The starting design was an 85-residue minibinder directed at a putative bacterial zinc-binding protein. Structures and binding outcomes alike were computed, and none was measured.

Target sequence: MNVHSKSLPLIYSCSGCSSAAQMANYIAIQLDRRGDAEMSCIAGVGGNVKSLVRIAISGRPIIAIDGCSLQCVRSCLAKHYVTPTKHILGFVE

Starting design: GNLPKVTSMRIFILELRYKDGSYVRIPGLHEKFSDGTEEYMLSDIEKYNFKDVESFKIVESKDISEEEKKEIIKKAKSGEEIKLN

The predicted pose of the binder on its target:
Amino acid sequence: MNVHSKSLPLIYSCSGCSSAAQMANYIAIQLDRRGDAEMSCIAGVGGNVKSLVRIAISGRPIIAIDGCSLQCVRSCLAKHYVTPTKHILGFVE
Amino acid sequence: GNLPKVTSMRIFILELRYKDGSYVRIPGLHEKFSDGTEEYMLSDIEKYNFKDVESFKIVESKDISEEEKKEIIKKAKSGEEIKLN
């Protein structure tokens, strides 16, 4: 029996300069380093980098973490008709 | 100078909220350096659950001294609640 036979969920984070955006990135890195997700590059998806878009549209579950109400991570994914399986939204209060 | 120096030091609180309505508050440090770079760090992150987070927010930060940093980190490790005034 495979303990973990299927691909990990992908994770994408906002990388803007605000503290909430930086914490979105920090949370994503923690999930990746703990083996709970595989972090990929939202900038590559937004920039239509072929190999990174291919990963984003692969059908793997996706965790998207946005650090403001503009939801840029969600918007980049939506450009390629991808809806995240889980969307985490953070703000600076 | 050789290596960049810390030019400002701010403490902030990251509040992680879970689906069941519970939350945790994690003290963090935001440092700015003389070369314009910045670093964010969370205290004792290994003990916190990031897997089930539903949302998060950043509580108001404030500038602190080195001595204040040491005291705040000590309180966070002891489990005392950290409040920013």

The binder's fourth strand paired with a target strand, forming backbone hydrogen bonds from Phe56 and Ile58 to the target's Leu89, Phe91 and Glu93. Binder residues Phe12, Leu14, Tyr40 and Leu42 gathered around Met23 on a target helix. The binder loop spanning Ile45 to Val53 lay farther along that helix and reached the target's Arg34, Asp36 and Lys86. This design was the first lead.

## Round 1

Phenylalanine in place of Leu16, serine in place of Met41 and valine in place of Ile58 were compared together with the current lead, and the predicted advantage went to the lead. Phe16 sat more fully against target Ile27, Ser41 only grazed the helix, and Val58 lost target Val92. Binder Glu60 gained a hydrogen bond to target Ser19, but the loop's backbone bonds to target Arg34 disappeared, a possible cause of the setback.

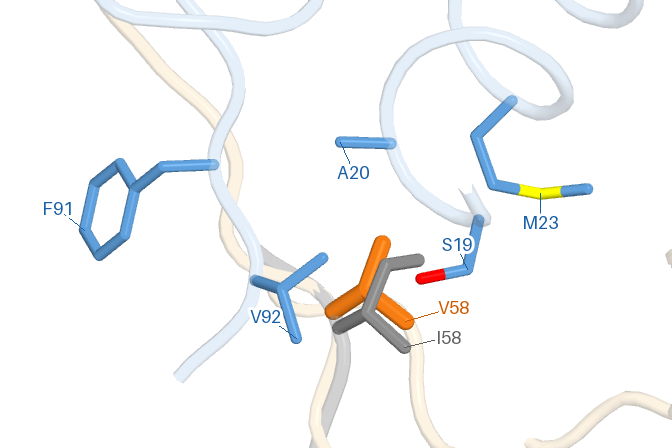
Valine in place of Ile58 near target Ser19, Ala20, Met23, Phe91 and Val92, with the old side chain gray, the new one orange and target residues blue. In every panel, a dashed line is a polar contact in that particular model; the text goes by what most predictions agree on, which may be fewer bonds.

## Round 2

With serine in place of Lys47 and isoleucine in place of Lys57, the predicted interface was likely worse than the current lead's. Ile57 still lay against target Phe91 and Glu93 but could not form lysine's salt bridge to Glu93. Slight contact from Ser47 and a new backbone bond from binder Glu46, both to target Arg34, apparently did not compensate.

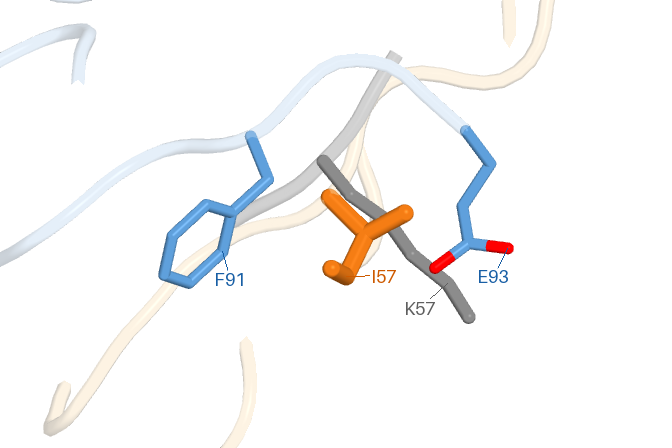
Isoleucine in place of Lys57, with target Phe91 and Glu93.

## Round 3

Phenylalanine in place of Leu16, alone, rendered the binder far less potent in the prediction. Leucine, on the first strand, had only brushed target Ile27, and the variant could not be placed reliably on the target. The contacts offered no explanation.

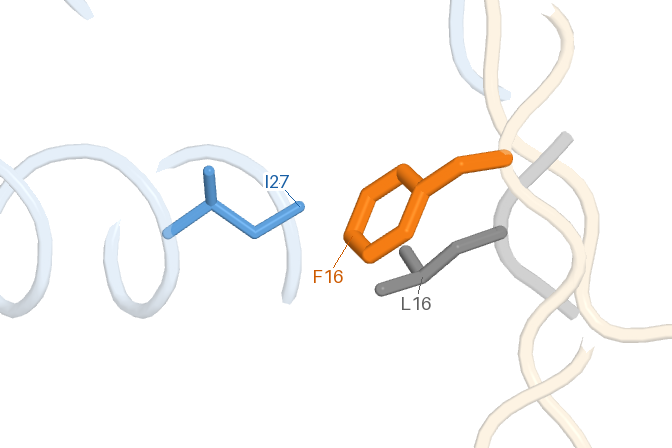
Phenylalanine in place of Leu16, with target Ile27.

## Round 4

For a variant with leucine in place of Phe12, phenylalanine in place of Tyr40 and valine in place of Phe56, predicted binding trailed the current lead by a wide margin. No dependable binding arrangement emerged. All three original residues had touched target Met23, and Phe56 had filled a hydrophobic pocket extending to target Ile27, Ile65 and Ile88. Valine probably left that pocket underfilled, although its effect was not isolated.

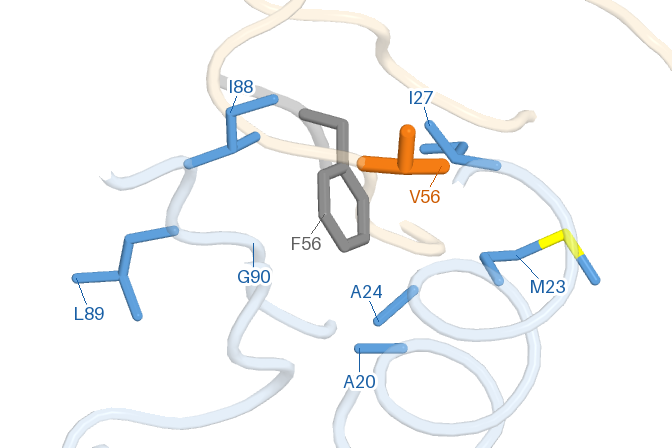
Valine in place of Phe56, laid onto the earlier pose, with target Ala20, Met23, Ala24, Ile27, Ile88, Leu89 and Gly90.

## Round 5

Following substitution of lysine in place of Phe50, valine in place of Ser55 and proline in place of Ile58, the binder was expected to bind less tightly. It docked differently, with Lys50 at target Gln22, Met23 and Tyr26, away from the Ile27 and Leu31 patch that phenylalanine had covered. Val55 and Pro58 made no lasting contact. Proline lacks a backbone amide hydrogen and plausibly disrupted strand pairing.

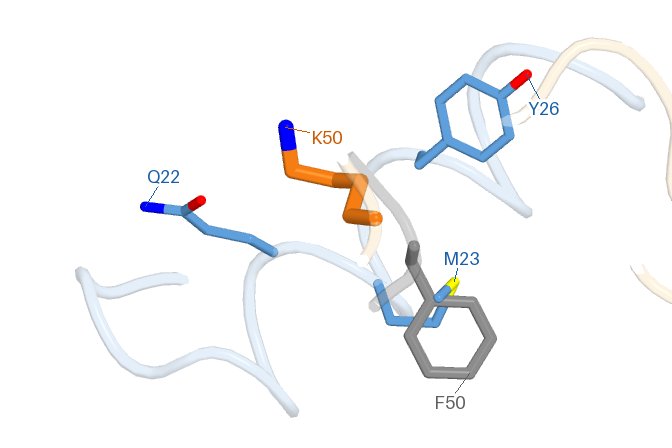
Lysine in place of Phe50, with the old binder laid onto the new pose beside target Gln22, Met23 and Tyr26.

## Round 6

Valine in place of Ile58, alone, held the predicted advantage over the current lead and was carried forward. Valine gave up target Val92 but kept Ser19, Ala20, Met23 and the backbone bonds to Phe91 and Glu93. Neighboring binder Val59 now rested against target Glu93. A smaller side chain that still suited a strand may have let this segment seat better.

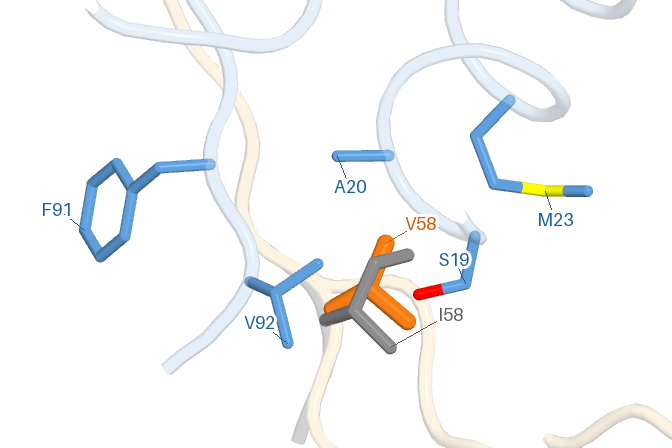
Valine in place of Ile58, with target Ser19, Ala20, Met23, Phe91 and Val92.

## Round 7

With phenylalanine in place of Leu16 and proline in place of Ile45, the modelled interface was likely better than the current lead's, and both were retained. Phe16 pressed against target Ile27. Pro45 preserved the contact with target Tyr26 and the backbone bond to Arg34, while binder Phe50 also reached Tyr26. Proline may have steadied the loop. Given rounds 1 and 3, any benefit from Phe16 seemed to depend on its surroundings.

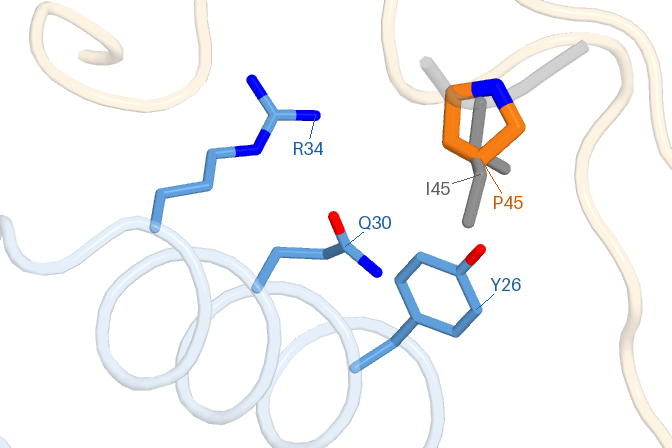
Proline in place of Ile45, with target Tyr26, Gln30 and Arg34.

## Round 8

Tryptophan in place of Phe50, isoleucine in place of Phe56 and glutamate in place of Val59 rendered the binder far less potent in the model. Its position on the target was uncertain. Tryptophan may have crowded the helix, isoleucine may have underfilled the pocket, and glutamate may have repelled target Glu93, but these possibilities could not be separated.

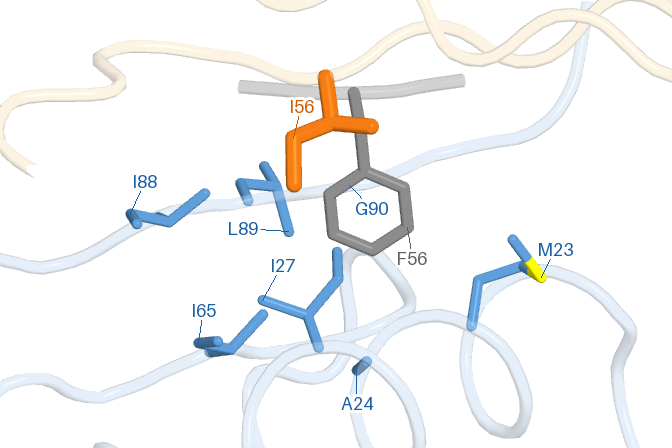
Isoleucine in place of Phe56, with target Met23, Ala24, Ile27, Ile65, Ile88, Leu89 and Gly90.

## Round 9

Computed binding by a variant with valine in place of Phe16, leucine in place of Tyr40 and asparagine in place of Lys57 fell far behind the current lead. Val16 no longer reached target Ile27, and Asn57 lost both target Phe91 and the salt bridge to Glu93. Leu40 still met target Ser19, Gln22 and Met23, though with less surface to offer than tyrosine. Reduced hydrophobic coverage plausibly contributed.

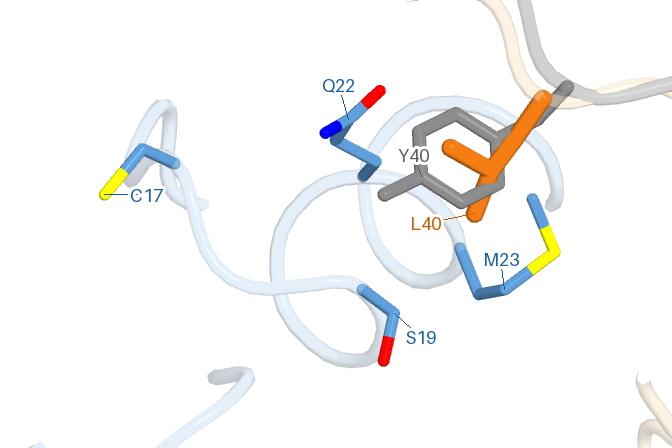
Leucine in place of Tyr40, with target Cys17, Ser19, Gln22 and Met23.

## Round 10

With serine in place of Lys47 and isoleucine in place of Lys57, the binder was expected to bind about as tightly as the current lead, which was kept. Position 47 stayed clear of the target, and Ile57 touched only target Glu93, losing Phe91 and the salt bridge. The same pair had been unfavorable in round 2, so the bridge appeared dispensable in this newer background.

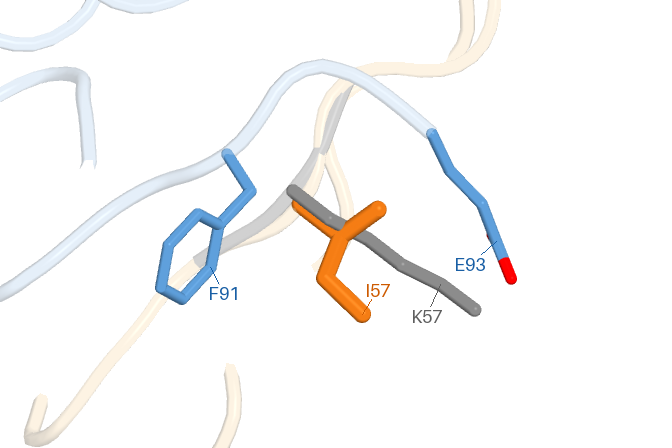
Isoleucine in place of Lys57, with target Phe91 and Glu93.

## Round 11

Aspartate in place of Leu42, valine in place of Phe50 and tryptophan in place of Glu54 left a large predicted advantage with the current lead. The variant found no convincing placement. Aspartate put a charge where leucine had covered target Met23 and Tyr26, and valine removed a ring spanning target Tyr26 to Arg34. Either could have been costly, as could added bulk at position 54, previously at the interface's fringe.

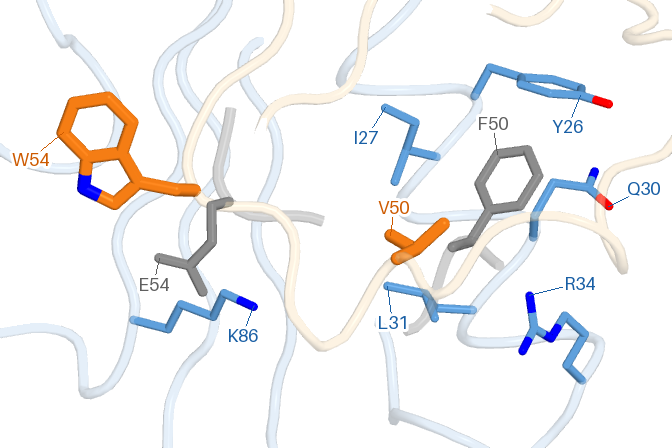
Valine in place of Phe50 and tryptophan in place of Glu54, with target Tyr26, Ile27, Gln30, Leu31, Arg34 and Lys86.

## Round 12

With isoleucine in place of Lys57, isoleucine in place of Val59 and leucine in place of Ile82, the predicted interface was likely better than the current lead's, and all three were adopted. Both isoleucines lay against target Glu93, without the former salt bridge, and binder Glu60 gained contact with target Val92. Leu82 remained away from the target. Branched side chains favor strand geometry and may have firmed this edge, though no single substitution could be credited.

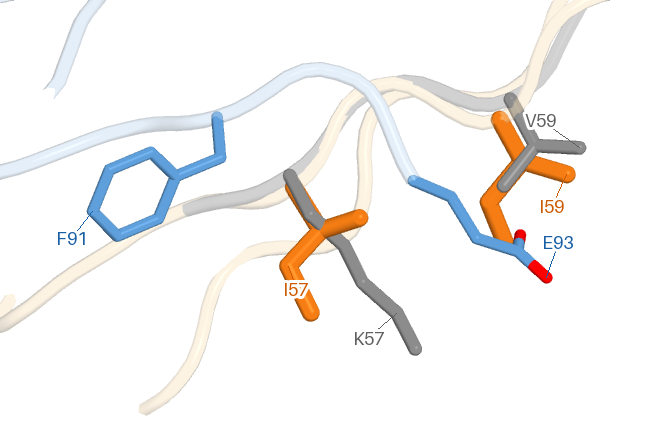
Isoleucine in place of both Lys57 and Val59, with target Phe91 and Glu93.

## Round 13

Methionine in place of Leu14, phenylalanine in place of Leu42 and methionine in place of Ile57 made the binder far less potent, as modelled. Met14 kept target Met23, Phe42 kept Met23 and Tyr26, and Met57 added Phe91, while binder Val58 regained target Val92. These contacts did not explain the decline, although a poorer fit around Met23 was possible.

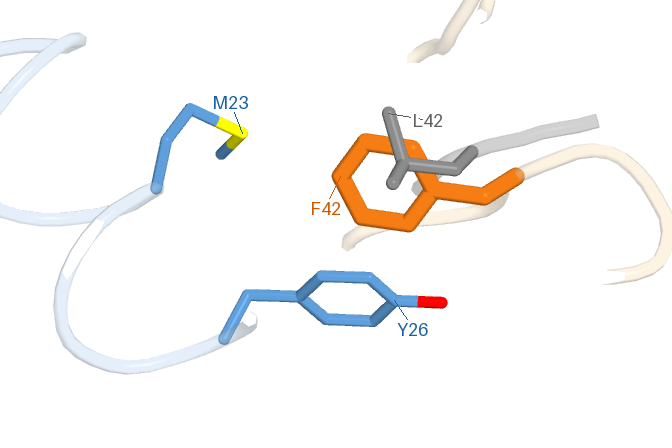
Phenylalanine in place of Leu42, with target Met23 and Tyr26.

## Round 14

For a variant with tyrosine in place of Leu14, arginine in place of Glu60 and glutamine in place of Asp63, predicted binding lagged far behind the current lead. Arg60 lost the hydrogen bond to target Ser19 and the contact with Val92, and Gln63 no longer skimmed target Glu93. Tyr14 stayed on target Met23, but binder Phe12 and Tyr40 left it as Phe16 moved in, suggesting that the larger ring disturbed this cluster.

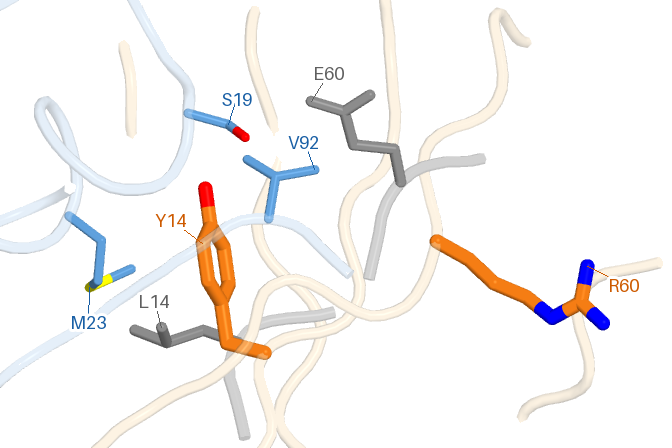
Tyrosine in place of Leu14 and arginine in place of Glu60, with target Ser19, Met23 and Val92.

## Round 15

Following substitution of glutamate in place of Pro45, proline in place of Val53 and alanine in place of Ser55, the binder was expected to bind far less tightly. It adopted another orientation, in which Glu45 had no persistent contact and the backbones of Pro53 and Ala55 bonded to target Tyr26. Relocating proline within the loop may have undone the shape that supported backbone bonds to target Arg34 and Lys86.

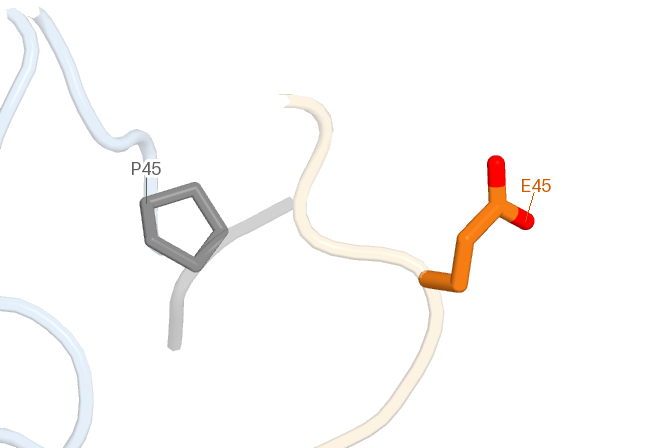
Glutamate in place of Pro45, with the old binder laid onto the new pose and no target residue near enough to draw.

## Round 16

Glutamate in place of Phe50 was set against the current lead, and the prediction strongly favored the lead. Glu50 formed a salt bridge with target Arg34 and a backbone bond to Lys86, but approached the like-charged Asp36 and abandoned Tyr26, Ile27 and Gln30. Binder Leu42 and Pro45 also lost helix contacts. The new ion pair apparently could not replace the ring's broad coverage.

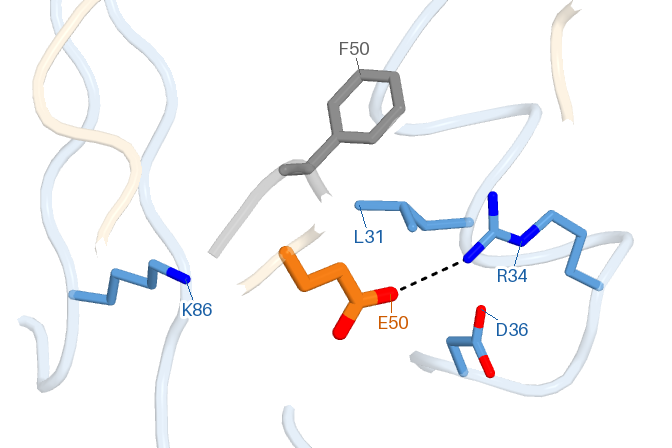
Glutamate in place of Phe50, with the old binder laid onto the new pose beside target Leu31, Arg34, Asp36 and Lys86.

## Round 17

With leucine in place of Asp52, the computed interface was likely far worse than the current lead's. Both residues made only marginal contact with target Lys86, so direct contacts explained little. Binder Pro45 and Phe50, however, each lost target Tyr26. Aspartate may have helped shape the loop, or benefited from the nearby lysine's charge.

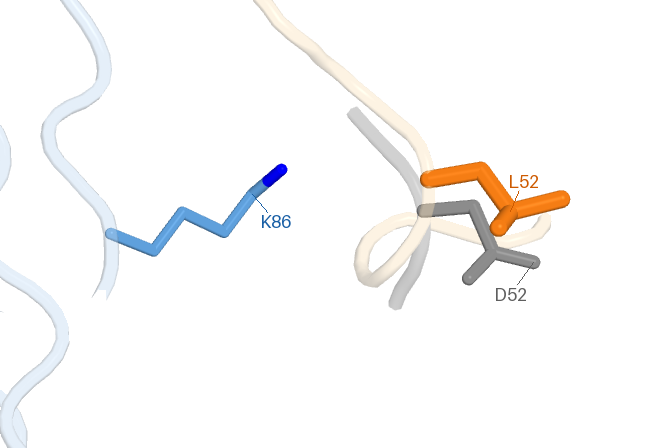
Leucine in place of Asp52, with target Lys86.

## Round 18

Lysine in place of Val58 rendered the binder far less potent in the prediction. Lys58 kept the strand pairing and hydrogen-bonded to target Ser19, but lost Ala20 and Met23. Binder Leu42 also left target Met23, and Phe56 left target Ile65. A long, charged side chain seemed ill suited to this small, largely nonpolar site.

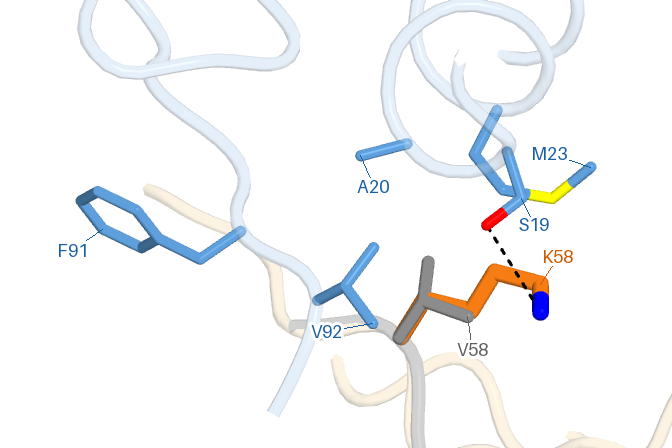
Lysine in place of Val58, with target Ser19, Ala20, Met23, Phe91 and Val92.

## The final design and the target's preferences

The best design was that of round 12, carrying Phe16, Pro45, Ile57, Val58, Ile59 and Leu82. Its interface was modelled with confidence, and its predicted binding was far better than that of the starting design.

Final design: GNLPKVTSMRIFILEFRYKDGSYVRIPGLHEKFSDGTEEYMLSDPEKYNFKDVESFIVIESKDISEEEKKEIIKKAKSGEELKLN

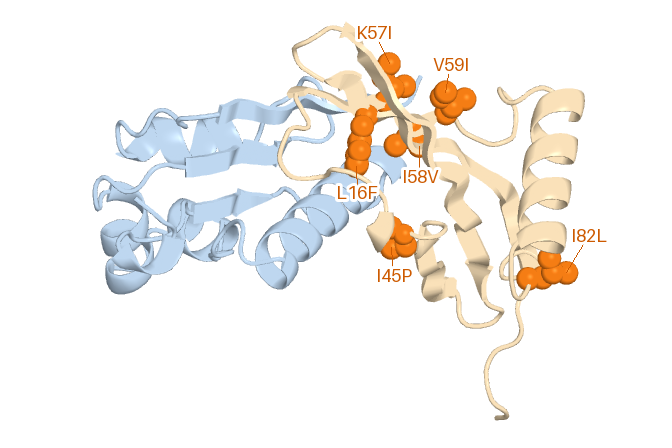
The final complex, with the target pale blue, the binder pale orange and side chains differing from the start as orange spheres.

The predictions favored a binder that paired a strand with the target's Leu89 to Glu93 while covering the adjacent helix with hydrophobic side chains. Binder Phe56 filled the pocket between helix and strand, and Phe50 covered the helix around target Ile27 and Leu31. Every variant replacing either fared worse, although only position 50 was tested alone. Position 58 favored compact, nonpolar valine over isoleucine or lysine, and the flanking positions 57 and 59 accepted isoleucine.

Around target Met23, the favored set was binder Phe12, Leu14, Tyr40 and Leu42, with Glu60 bonding to target Ser19. Phe16 reached target Ile27 but appeared in an improved design only alongside Pro45 and Val58. The preferred loop kept Pro45, Asp52 and its backbone bonds to target Arg34 and Lys86.

The predictions argued against charges at binder positions 50 and 58 and leucine at 52. Less directly, they disfavored smaller residues at 56, larger ones at 14 and 42, and proline at 53 or 58. New salt bridges or hydrogen bonds were not predicted to repay the loss of hydrophobic cover on the target helix.